An aspartate lies at the center of this site, on a strand of the target's beta-barrel, and it gives the surface its character: a negative charge ringed by small loop residues, exposed backbone and a few greasy patches. The target is an RlpA-like protein with a double-psi beta-barrel domain, from Fungi incertae sedis. All structures and binding effects described here were computed; none was measured.

Target sequence: MHLFCSLSASLILAVTALPRKKLFSGDGTYYNAGLGSCGVVSHDNQLIVALNAPQMMNGANPNVNKRCGTSIRVNGPKGSVTVKIVDTCPACRYGSLDLSPSAFEHIADLAKGRVPITWNFM

Starting binder sequence: QKSLEYYLEAVRPSPRLQEILRRFYASKSLEELKRIYEEALKGATPEEAIVIHYLYARLFERFKRHQ

Structure prediction before any mutation:
């Protein structure tokens, strides 16, 4: 009986030690870039994103938010894209993202407007 | 004569504009956004007002799109 349990415990530990990225889900939309909450001016042809306010968690100075300049990987119906966080989407629900038009085109046709996505912090 | 982008780049070195930006981005509704906009314009310089008008217009449109 005890020999059976010891082999299983070792194998379980090895599996659980593998790094895993939290996968979020929500809606992907697009917006026209400009001055964002990170305090920089961005443009529609850049691969950038506005992160929903619940996950952005802006403090007293949004320009120095630790999320600013970090990358996320977004998966949608047409494909995937890696984007840089430069802005906050105050109207977005938890798990939702507002992408630049160039970024959105990697995951869906612009005519779709709003599509289901999954994504993770990198 | 200065471009819009010149005025928008002033946010990072300005503690006042950073606080206004923080308040805008903490807004949860169009009603709250409008109130913050009106308060921000009080005592704003003409250069600050350009940034305040710009931020209000953009965030207003983003709230409208998500309603």

The aspartate is the target's Asp87. In the starting model, the binder's Arg58 and Arg62, both on helix 4, formed salt bridges with it, and Tyr25 on helix 2 hydrogen-bonded to it. Arg62 also reached a second target acid, Asp98. Around this charged center, the binder's Tyr54 and Leu55 covered the target's Leu35, Phe63 lay against Pro90 and Ala91, and Glu5 and Leu8 on helix 1 touched Val41 at the edge. Each mutant below was built on the running best, which at first was this starting design.

The first mutant carried tyrosine 54 to valine, on helix 4. Once this variant was considered, binding to the target was expected to decrease greatly relative to the running best, which stayed in place. Tyr54 had packed on the target's Leu35 and hydrogen-bonded to its backbone; Val54 made no lasting contact. A likely reason is that valine is smaller and has no side-chain polar group to replace the lost bond.

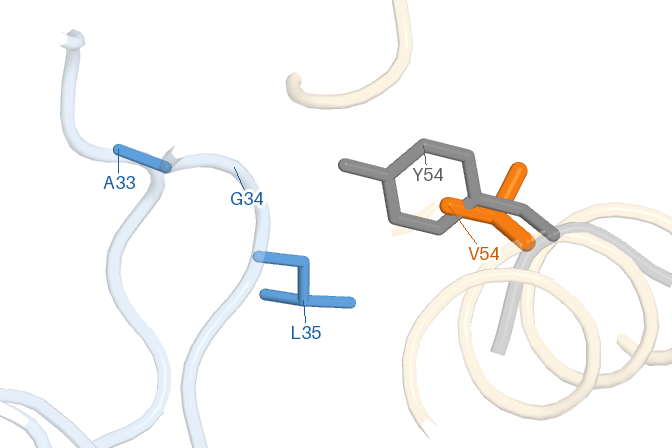
Tyrosine 54 to valine, with the old side chain in gray, the new one in orange and the target's Ala33, Gly34 and Leu35 in blue. Dashes in these pictures mark polar contacts in a single prediction; some don't hold up in repeat predictions, and the text doesn't count them.

The second mutant changed arginine 58 to isoleucine, also on helix 4. The binder with this change was predicted to be a much weaker hit than the running best, so it was set aside. Arg58 had bridged to Asp87 and hydrogen-bonded to the backbone of the target's Asn32 and Ala33. Ile58 held none of these, and the binder's Tyr25 lost its own contacts with Asp87. Isoleucine is uncharged and nonpolar, which probably left the target's acid poorly answered.

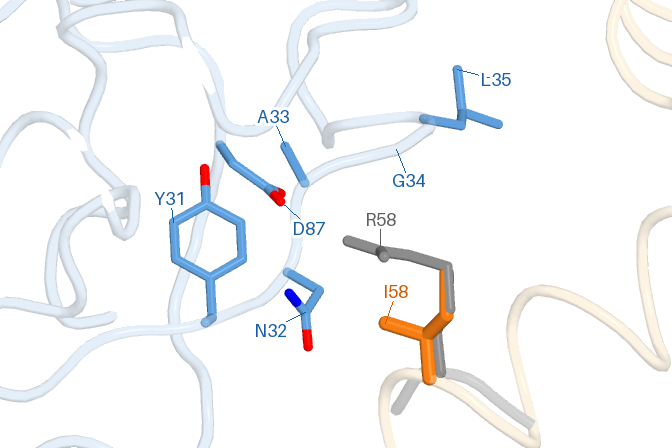
Arginine 58 to isoleucine, shown with the target's Tyr31, Asn32, Ala33, Gly34, Leu35 and Asp87.

The third mutant returned to position 54, with tyrosine 54 to isoleucine. Predicted binding of the target by this binder deteriorated badly after the change, and the running best was kept. Ile54, like Val54, had no steady contact with the target. Arg58 picked up a bond to the backbone of Leu35, yet Glu5, Arg12 and Leu21 lost their packing on the target. The extra bulk of isoleucine over valine evidently did not stand in for tyrosine's ring and hydroxyl.

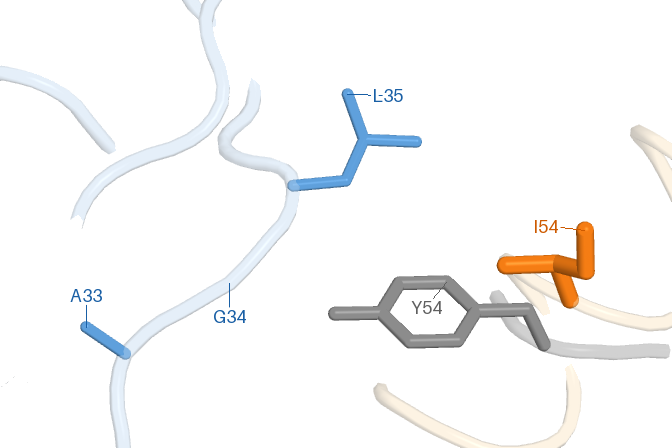
Tyrosine 54 to isoleucine, shown with the target's Ala33, Gly34 and Leu35.

The fourth mutant combined three changes: glutamate 5 to aspartate on helix 1, and glutamate 19 to tyrosine and tyrosine 25 to arginine on helix 2. Once this variant was considered, binding was expected to decrease greatly relative to the running best, which remained unchanged. Before, Tyr25 had packed on the target's Ser37, Asp87, Thr88 and Pro90, Glu5 had touched Val41, and Glu19 had only grazed Ala60. The model of the mutant was too uncertain to yield new contacts. An arginine at 25 could in principle pair with Asp87, but it gives up an aromatic ring; the three changes came together, so none can be blamed alone.

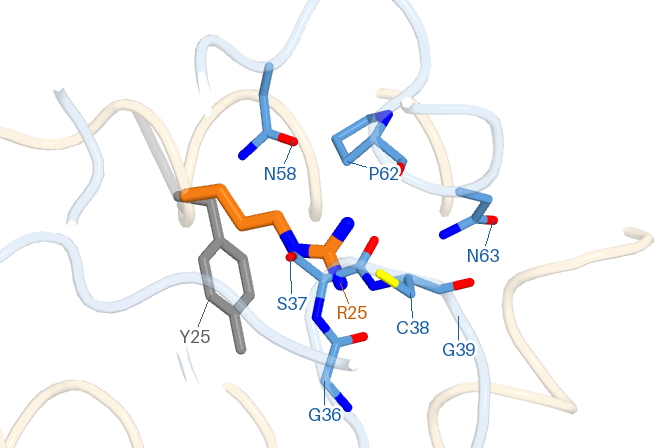
Tyrosine 25 to arginine, laid onto the earlier design's pose beside the target's Gly36, Ser37, Cys38, Gly39, Asn58, Pro62 and Asn63.

The fifth mutant made three changes on helix 4: valine 51 to glutamate, leucine 55 to glycine and arginine 62 to methionine. The binder with these changes was predicted to be a far weaker hit than the running best, and was not carried forward. Arg62 had bridged to Asp87 and Asp98, bonded to the backbone of Thr88 and packed on Tyr31, while Leu55 had covered Leu35 and Val51 had lain at its margin. No reliable placement emerged for the mutant. Methionine cannot replace arginine's charge, a plausible part of the loss, though the shares of the three changes cannot be separated.

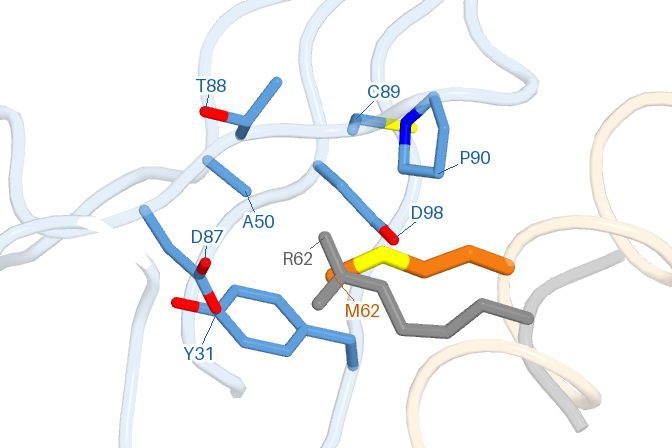
Arginine 62 to methionine, shown with the target's Tyr31, Ala50, Asp87, Thr88, Cys89, Pro90 and Asp98.

The sixth mutant carried glutamate 5 to aspartate alone, on helix 1. Predicted binding of the target by this binder deteriorated after the change, and the running best stood. Glu5 had packed on the target's Val41; Asp5 only brushed it, and the binder's Leu21 lost its contact with Ser37. Aspartate keeps the charge but is shorter, which may explain the thinner contact.

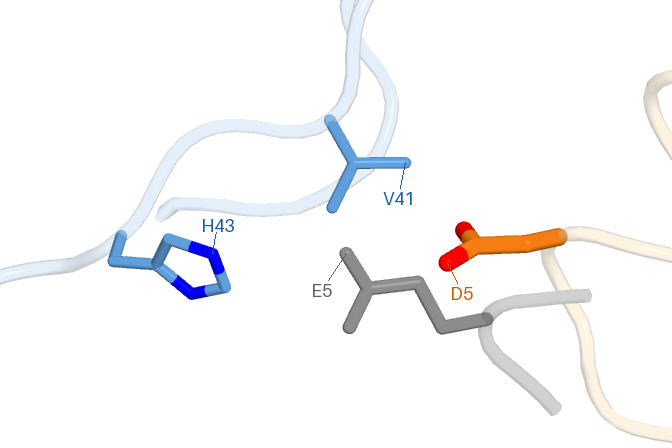
Glutamate 5 to aspartate, shown with the target's Val41 and His43.

The seventh mutant changed arginine 22 to methionine, on helix 2. Once this variant was considered, binding was expected to decrease relative to the running best, which was retained. Met22 still packed on the target's Ala60 and Pro62, just as Arg22 had. The losses lay elsewhere: Leu21 no longer touched Ser37, and Tyr54 no longer packed on Leu35. The contacts at position 22 itself do not explain the result.

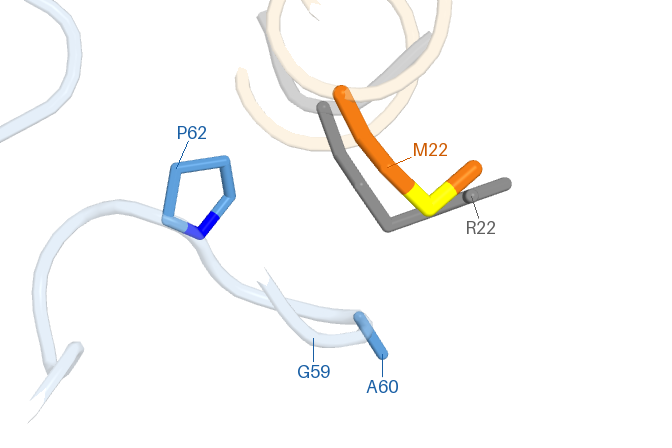
Arginine 22 to methionine, shown with the target's Gly59, Ala60 and Pro62.

The eighth mutant brought together glutamate 5 to serine, leucine 21 to serine and arginine 22 to aspartate. The binder with these changes was predicted to be a much weaker hit than the running best, which therefore stayed. Ser5 and Ser21 lost the packing that Glu5 had made on Val41 and Leu21 on Ser37, while Asp22 kept Pro62 but not Ala60. Leu8, Arg12 and Tyr54 also lost packing, despite new bonds to the target's Arg114 from His66 and the backbone of Arg65. Smaller side chains probably covered less of the surface, but the three effects remain entangled.

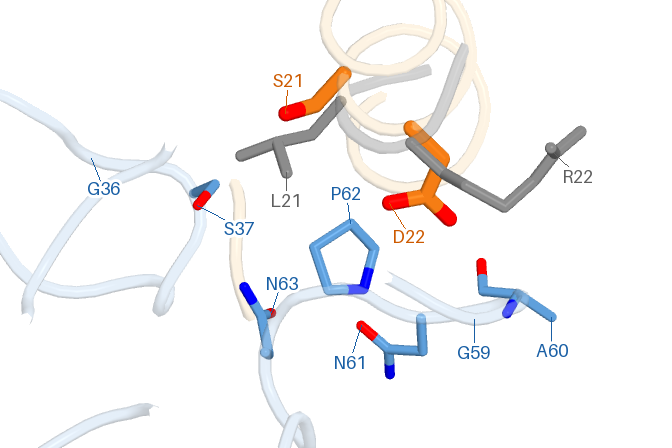
Leucine 21 to serine and arginine 22 to aspartate, shown with the target's Gly36, Ser37, Gly59, Ala60, Asn61, Pro62 and Asn63.

The ninth mutant changed arginine 65 to lysine, on helix 4. Predicted binding of the target by this binder remained comparable after the change, and the running best was not replaced. Lys65 kept the bond to the backbone of the target's Tyr30 and added a salt bridge with Asp98, while Leu8, Arg12 and Tyr25 each lost some packing. Both side chains are long and positively charged, which likely made the exchange tolerable.

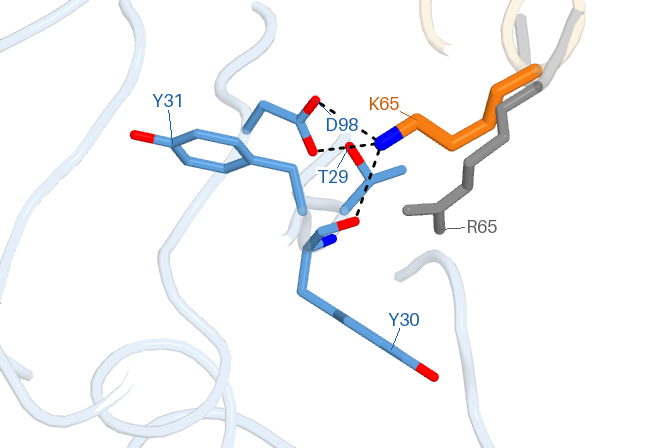
Arginine 65 to lysine, shown with the target's Thr29, Tyr30, Tyr31 and Asp98.

The tenth mutant carried tyrosine 25 to leucine alone, on helix 2. Once this variant was considered, binding was expected to decrease greatly relative to the running best, which held its place. Tyr25 had packed on Ser37, Asp87, Thr88 and Pro90 and hydrogen-bonded to Asp87. With leucine, the complex could not be modelled with confidence. Leucine is greasy but has neither an aromatic ring nor a polar group for the acid, a probable reason for the loss.

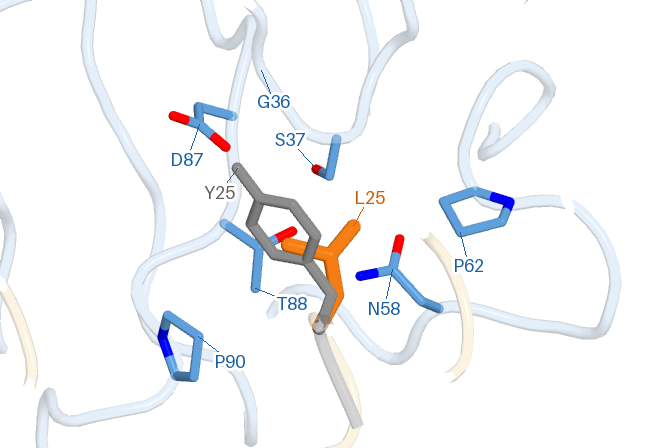
Tyrosine 25 to leucine, laid onto the earlier design's pose beside the target's Gly36, Ser37, Asn58, Pro62, Asp87, Thr88 and Pro90.

The eleventh mutant joined valine 11 to isoleucine on helix 1, tyrosine 25 to lysine on helix 2 and arginine 62 to isoleucine on helix 4. The binder with these changes was predicted to be a far weaker hit than the running best, and was dropped. Val11 had only skimmed the target's Leu35 and Asn63, whereas Tyr25 and Arg62 had both engaged Asp87. The mutant's pose was again unreliable. Lysine brought a charge to position 25 but no ring, and isoleucine removed one from position 62; how much each mattered is unresolved.

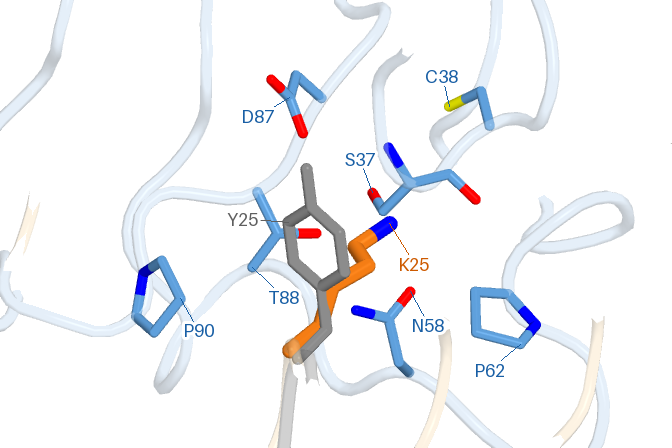
Tyrosine 25 to lysine, laid onto the earlier design's pose beside the target's Ser37, Cys38, Asn58, Pro62, Asp87, Thr88 and Pro90.

The twelfth mutant changed glutamate 9 to glutamine, on helix 1. Predicted binding of the target by this binder remained comparable after the change, so the running best was kept. Glu9 had merely grazed the target's Val41, and Gln9 did the same. The two side chains are similar in size, and the charge apparently did little here.

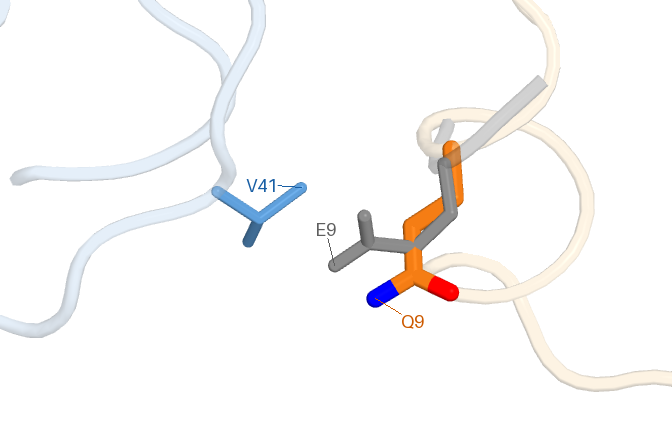
Glutamate 9 to glutamine, shown with the target's Val41.

The thirteenth mutant carried leucine 21 to lysine, on helix 2. Once this variant was considered, binding was expected to increase relative to the running best, and the mutant took over that role. Leu21 had only packed on the target's Ser37. Lys21 hydrogen-bonded to the backbone of Gly36 and Ser37 and to Asn63, although Arg12 and Leu55 each lost a packing contact. A long, polar side chain seems to suit this stretch of exposed backbone better than a greasy one.

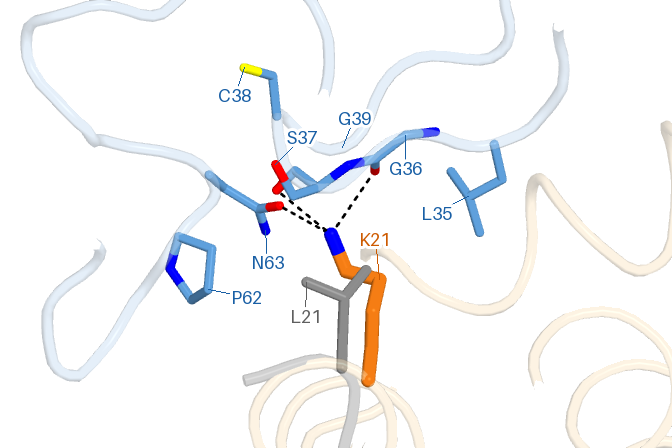
Leucine 21 to lysine, shown with the target's Leu35, Gly36, Ser37, Cys38, Gly39, Pro62 and Asn63.

The fourteenth mutant, built on the Lys21 design, combined glutamate 38 to aspartate on helix 3 with phenylalanine 63 to tyrosine and histidine 66 to glutamine on helix 4. The binder with these changes was predicted to be a stronger hit than the running best, and replaced it. Asp38, like Glu38, lay clear of the target. Tyr63 kept the packing on Pro90 and Ala91. Gln66 kept the bond to Thr29 and the packing on Ala91 and Cys92, adding a bond to Arg114 and contact with Cys89. Glutamine's polar group may have helped, but the gain belongs to the set.

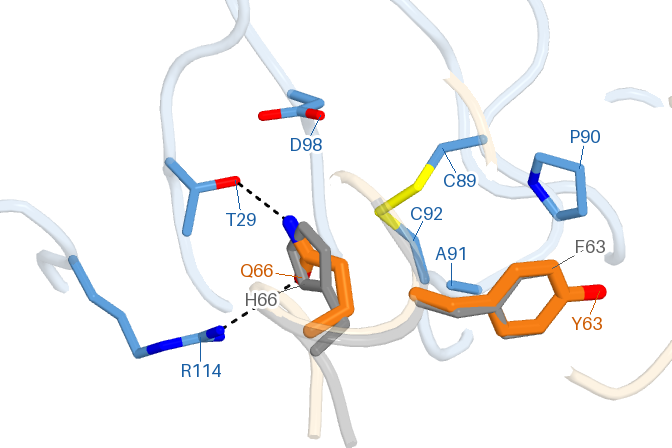
Phenylalanine 63 to tyrosine and histidine 66 to glutamine, shown with the target's Thr29, Cys89, Pro90, Ala91, Cys92, Asp98 and Arg114.

The fifteenth mutant changed arginine 22 to alanine, on helix 2 of this newer design. Predicted binding of the target by this binder remained comparable after the change, and the running best was left as it was. Arg22 had bonded to the backbone of Ala60 and packed on Asn61; Ala22 touched only Pro62, and Glu5 lost Val41. Why so much lost contact cost so little is not evident from the model.

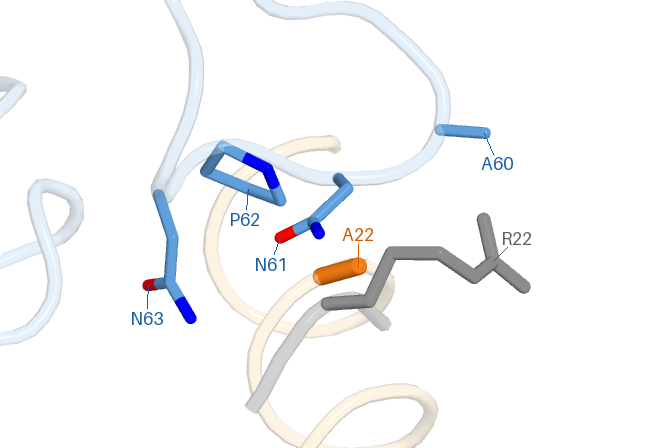
Arginine 22 to alanine, shown with the target's Ala60, Asn61, Pro62 and Asn63.

The sixteenth mutant changed glutamate 9 to tyrosine, on helix 1. Once this variant was considered, binding was expected to decrease relative to the running best, which was kept. Tyr9 gained packing on the target's Val40 and Val41 and a bond to the backbone of Val41. Meanwhile Gln18 lost its bonds to Asn63, and Val11 its packing on Leu35. The larger side chain may have bought its local contacts at its neighbors' expense.

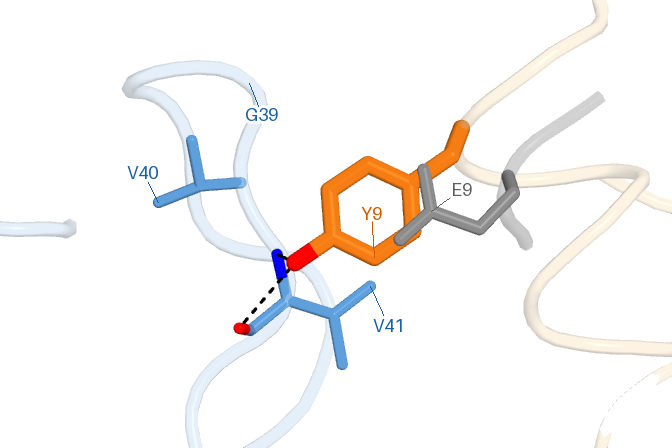
Glutamate 9 to tyrosine, shown with the target's Gly39, Val40 and Val41.

The overall best was therefore the fourteenth mutant, which differed from the start by leucine 21 to lysine, glutamate 38 to aspartate, phenylalanine 63 to tyrosine and histidine 66 to glutamine. It was predicted to bind far better than the starting design.

Final binder sequence: QKSLEYYLEAVRPSPRLQEIKRRFYASKSLEELKRIYDEALKGATPEEAIVIHYLYARLFERYKRQQ

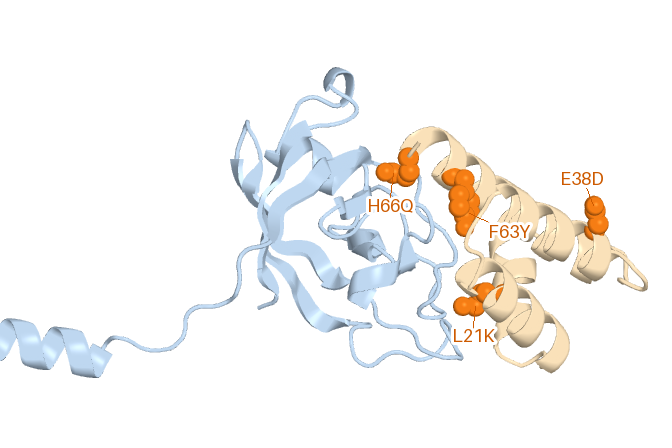
The whole final complex, with the target in pale blue, the binder in pale orange and the side chains that differ from the start as orange spheres.

What this target wants from a binder, so far as the predictions show, is first an answer to Asp87. They favored arginine at 58, where isoleucine alone was very costly, and tyrosine at 25, where leucine alone was equally so; arginine and lysine also fared badly there, though only alongside other changes. Arginine at 62 spanned Asp87 and Asp98 in the final model, but its replacements were never tried alone. At 65, a long basic side chain was enough.

Around that center, position 54 favored tyrosine over the smaller valine and isoleucine, and position 21 favored lysine, which could bond to the loop backbone near Gly36 and Ser37. Tyrosine at 63 and glutamine at 66 suited the surface from Pro90 to Cys92 as part of a successful set, without proof of what either gave alone. At the edge, position 5 favored glutamate over the shorter aspartate. Position 22 accepted alanine in the later design, while methionine had been worse in the earlier one, so it offers no simple rule. Position 9 accepted glutamine but not the bulk of tyrosine. The predictions thus advise against greasy replacements for the side chains that meet Asp87, and against counting a new contact as a gain before checking what its neighbors have lost.